Side-chain changes in a minibinder against a Heteroderinae BTB domain-containing protein

The surface covered by the binder was a largely helical face of a BTB domain-containing protein from Heteroderinae, where aliphatic and aromatic side chains lay among charged residues and loops. The binder was a three-helix protein of 69 residues. All structures and effects described here were computed, not measured.

Target sequence: MSKSASSLERMKHLLDTGIGADVHFLVGGGDEKELLPAHKVILMAASDVFAAMFPFDEENAKSAAAGTAKEVKPVEVPDVEAGAFKVMLSFIYADDLSGLNGDNAVVVLYAAKIYEVAGLIKACVDFPIWKLNNVFFALDRARFLEEEVLLLIN

Starting binder sequence: MSEREKFVELYKKLRKEIEEAIEKGEKLDQYEALKDVLEIIVEEAVKTGNIEQAIKNLKQLEKMLKRIQ

At the outset, binder helix 1 lay against target F144, E148 and L152. Helix 2 ran across target Y110, K113 and W130, and helix 3 covered V106 and V107 and reached D79. Each variant was made from, and compared with, the best design up to that point, called the parent sequence. All mutations were in the binder.

The predicted effect of R4A, in helix 1, was weaker binding. The arginine had packed against target F144 and E148 and formed a salt bridge with the latter. Alanine kept only the F144 contact, suggesting that the long, positively charged side chain was useful here.

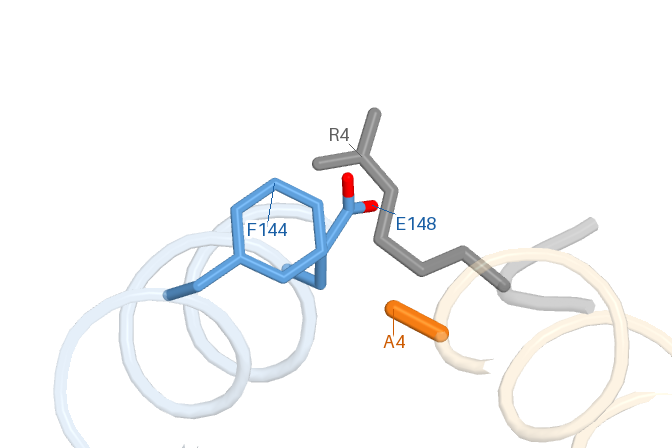
R4A beside target F144 and E148, with the old side chain gray, the new one orange and target residues blue. These views use one predicted model apiece and draw its polar contacts as dashes; the text follows the consensus of the predictions, so the two can differ.

Given I68L, near the end of helix 3, the variant was expected to bind better than the parent sequence. Isoleucine had touched target D79 and Y110, whereas leucine touched only D79, and binder Q30 and Q60 lost hydrogen bonds to the target. These contacts did not explain the gain, although leucine is generally better suited to a helix. I68L was carried forward.

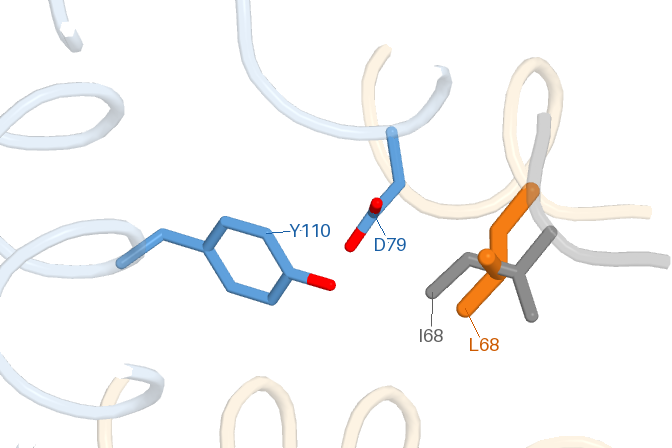
I68L with target D79 and Y110.

For Q60V, also in helix 3, predicted binding went up. Glutamine had rested on target V106 and V107, and valine rested on V106 alone. With the glutamine's hydrogen bond already gone, a compact nonpolar group may have matched this hydrophobic patch better. Q60V joined the parent sequence.

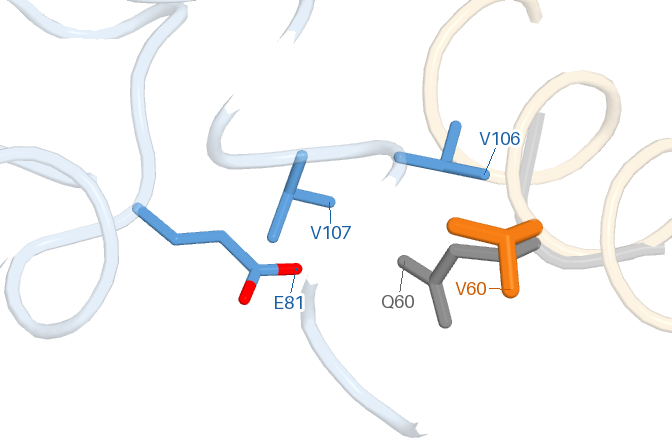
Q60V with target E81, V106 and V107.

R15M and V37P were evaluated together, and the prediction was strongly unfavorable. Binder R15 in helix 1 had only grazed target L152 and I153, while V37 in helix 2 had packed against L109 and Y110. The variant could not be placed reliably on the target. Proline disrupts helices and was the likelier cause, but neither mutation was tested alone.

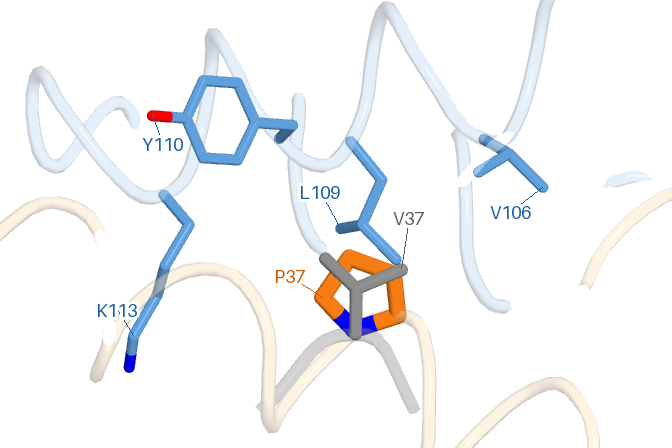
V37P with target V106, L109, Y110 and K113.

D29S, in helix 2, had a neutral influence on modelled binding. Both aspartate and serine merely brushed target I114, as would suit a peripheral position. Binder Q30 gained a contact with I114, but the parent sequence was retained.

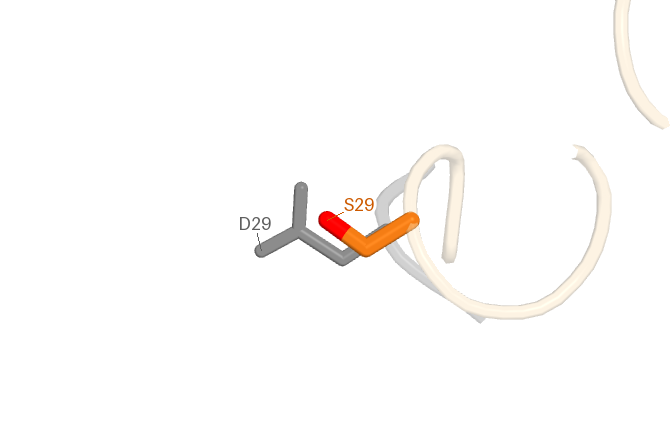
D29S, with no target residue near enough to be drawn.

The computed effect of V8H with L34A was much weaker binding. In helix 1, valine had contacted target E148 and L152, whereas histidine met L145. In helix 2, alanine gave up most of the leucine's packing against target Y110. The binder shifted, making some new contacts but losing the salt bridge from its R4 to target E148. Either lost hydrophobic side chain could have been responsible.

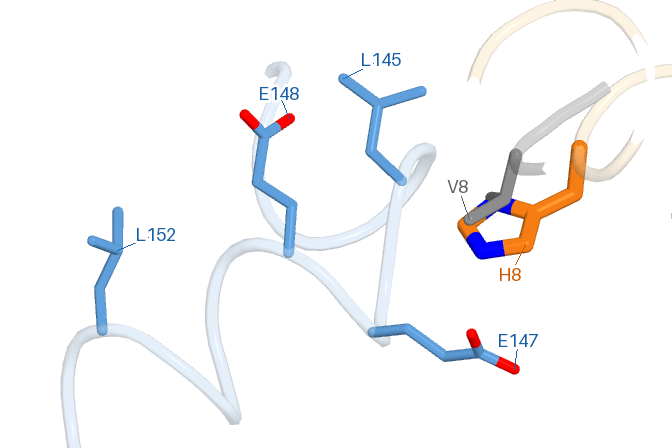
V8H with target L145, E147, E148 and L152.

With Q30N in helix 2, the variant was expected to fall short of the parent sequence. Glutamine had lightly touched target D79, Y110 and I114. Asparagine formed hydrogen bonds with D79 and Y110, and binder K12 gained one to the backbone of target L152. The added bonds did not account for the decline, and showed that more polar contacts need not mean a better design.

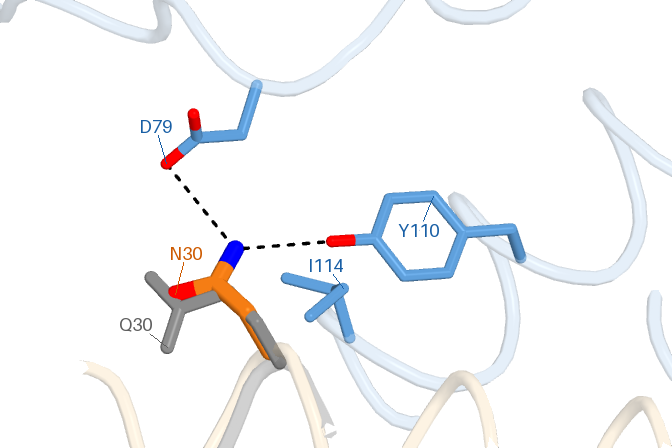
Q30N with target D79, Y110 and I114.

For E3S combined with L68S, predicted binding went sharply down. Binder position 3, in helix 1, had no consistent target contact with either residue, and serine at 68 lost the leucine's slight contact with target D79. So small a change at the interface hardly explained the result. Serine favors helices less than either original residue, so one or both mutations may have acted through the binder's own structure.

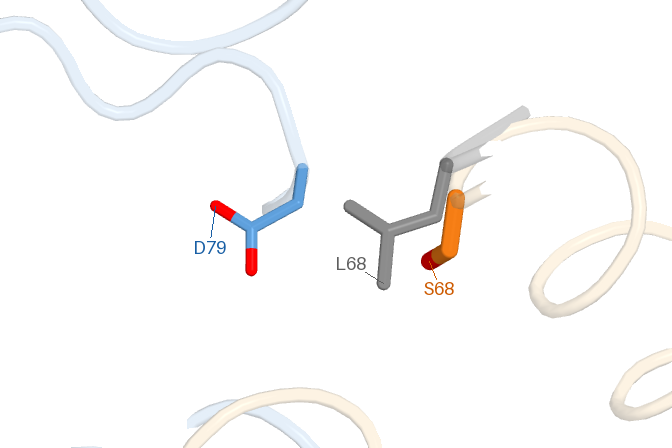
L68S with target D79.

R4E was evaluated for its effect on binding, and the prediction was unfavorable. Glutamate still packed against target F144, but exchanged the salt bridge with E148 for one with R141. As with alanine, loss of the E148 pairing was a plausible cause, and the new bridge apparently did not compensate.

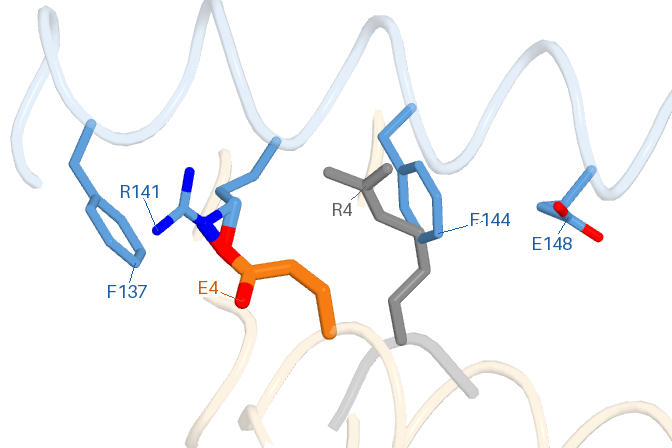
R4E with target F137, R141, F144 and E148.

G49H, in the loop between helices 2 and 3, was predicted to disfavor binding. Glycine had sat lightly against target L132, A138, R141 and A142, and histidine pressed on A142. The ring may have crowded this close approach, or the turn may have needed the backbone freedom of glycine.

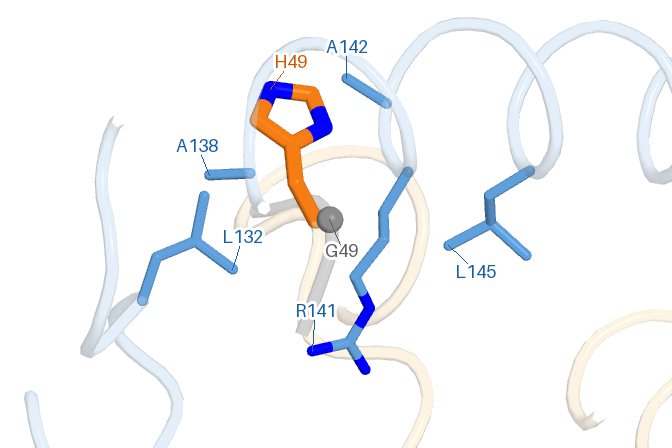
G49H with target L132, A138, R141, A142 and L145.

The expected effect of E44R, in helix 2, was to weaken binding. Arginine preserved the glutamate's packing against target V125 and W130 and added a hydrogen bond to the V125 backbone. The contacts alone gave no reason for the loss, though a positive charge near target K131 may have been unwelcome.

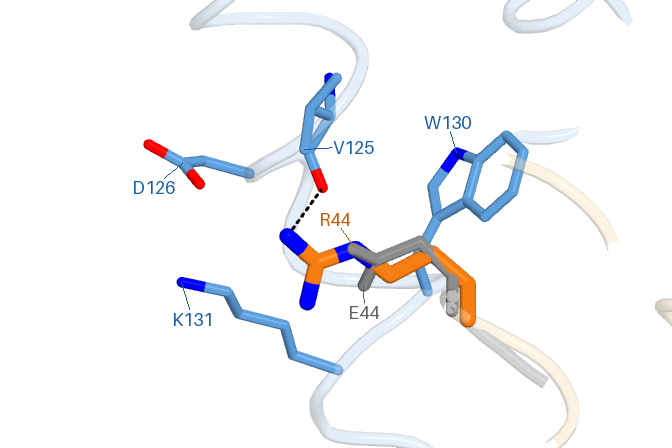
E44R with target V125, D126, W130 and K131.

Given L61F, in helix 3, the variant was expected to bind less well than the parent sequence. Both side chains made only marginal contact with target V106, yet binder R4 lost its salt bridge to target E148. The larger ring may have disturbed packing among the binder's helices.

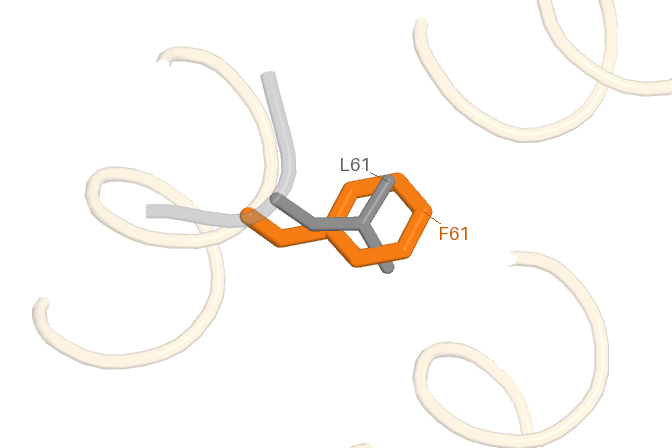
L61F, with no target residue within drawing distance.

For M1S together with E44Q, predicted binding rose. The binder's first residue made no lasting target contact before or after. Glutamine at 44 stayed on target W130 and traded packing against V125 for a hydrogen bond to its backbone. Arginine had made that bond too, so any benefit at this position more plausibly came from a neutral side chain of moderate size. The two mutations were not separated, and both were carried forward.

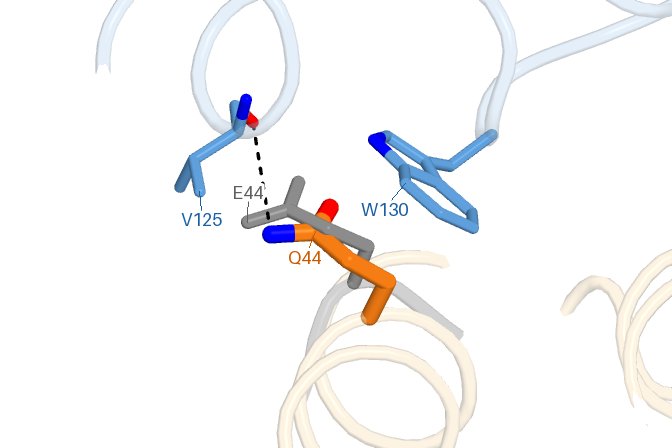
E44Q with target V125 and W130.

G49E and L61K were evaluated as a pair, and the computed effect was strongly unfavorable. The backbone of binder G49 had been hydrogen-bonded to target R141, while L61 lay just within reach of target V106. No dependable bound arrangement emerged for the variant. Charge may have been poorly tolerated in the close-fitting loop, among the binder's helices, or both.

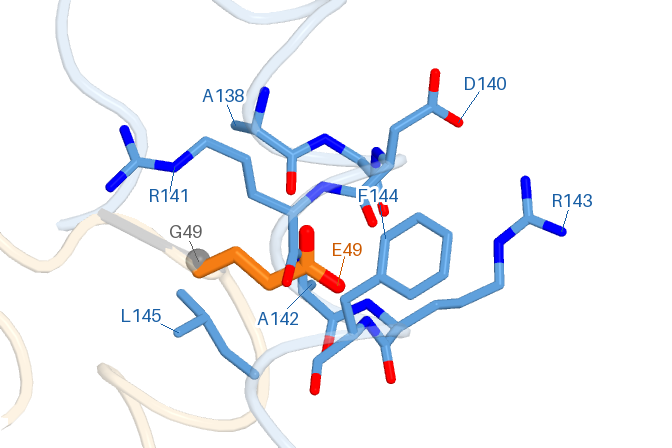
G49E, with the variant laid onto the parent's pose, beside target residues A138 through L145.

T48V, at the end of helix 2, left modelled binding essentially unchanged. Threonine had packed against target W130 and hydrogen-bonded to its backbone. The similarly shaped valine lost that bond but contacted both W130 and K131, and binder I51 gained a contact with target L145. These changes may have offset one another, and threonine was kept.

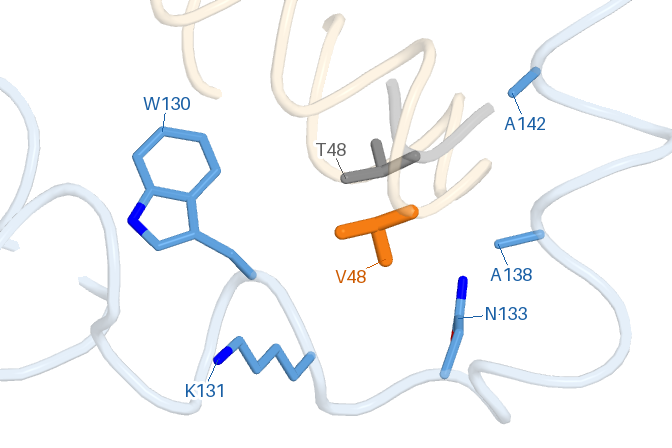
T48V with target W130, K131, N133, A138 and A142.

The predicted effect of E3D, in helix 1, was neither stronger nor weaker binding. Glutamate had only skimmed target R141, and the shorter aspartate made no regular contact. A salt bridge appeared between binder R67 and target E81 without evident benefit, and the parent sequence stood.

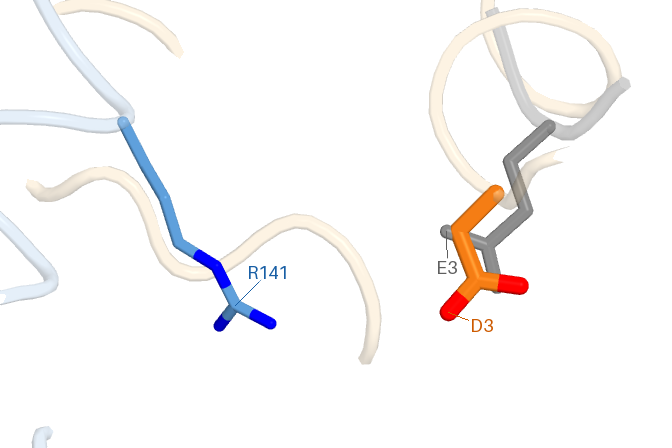
E3D with target R141.

The best design overall carried M1S, E44Q, Q60V and I68L. It was predicted to bind far better than the starting design, and its interface was modelled with confidence.

Final binder sequence: SSEREKFVELYKKLRKEIEEAIEKGEKLDQYEALKDVLEIIVEQAVKTGNIEQAIKNLKVLEKMLKRLQ

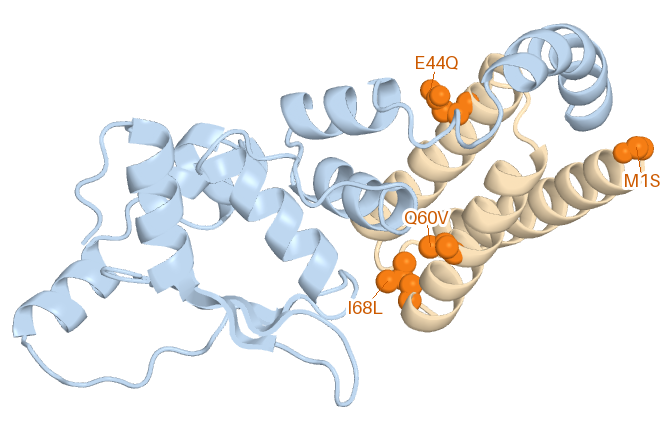
The final complex, with the target pale blue, the binder pale orange and side chains that differ from the start shown as orange spheres.

Taken together, the predictions favored a hydrophobic center with selected polar contacts around it. Binder A33, L34, V37 and I40 covered the target patch formed by L109, Y110, I114 and V125, while V60 and M64 covered V106 and V107. Binder V8 met target L152, and V46 met E146 and V149. Several of these positions were never varied alone, so their importance was inferred mainly from the structure. Among the polar contacts, arginine at 4 was preferred opposite target E148, and binder D36 paired with target K113. Beside target W130, the best design had a neutral amide at 44, and either threonine or valine served at 48. Glycine at 49, glutamine at 30 and leucine at 61 and 68 fared best among the residues tried.

The predictions argued against removing or reversing the charge at binder position 4, placing arginine at 44, or adding bulk at 49 or 61. With less certainty, because the mutations came in pairs, they also disfavored proline within helix 2, loss of the hydrophobic side chains at 8 and 34, and serine at 68. An extra hydrogen bond or salt bridge was not in itself a sign of stronger predicted binding.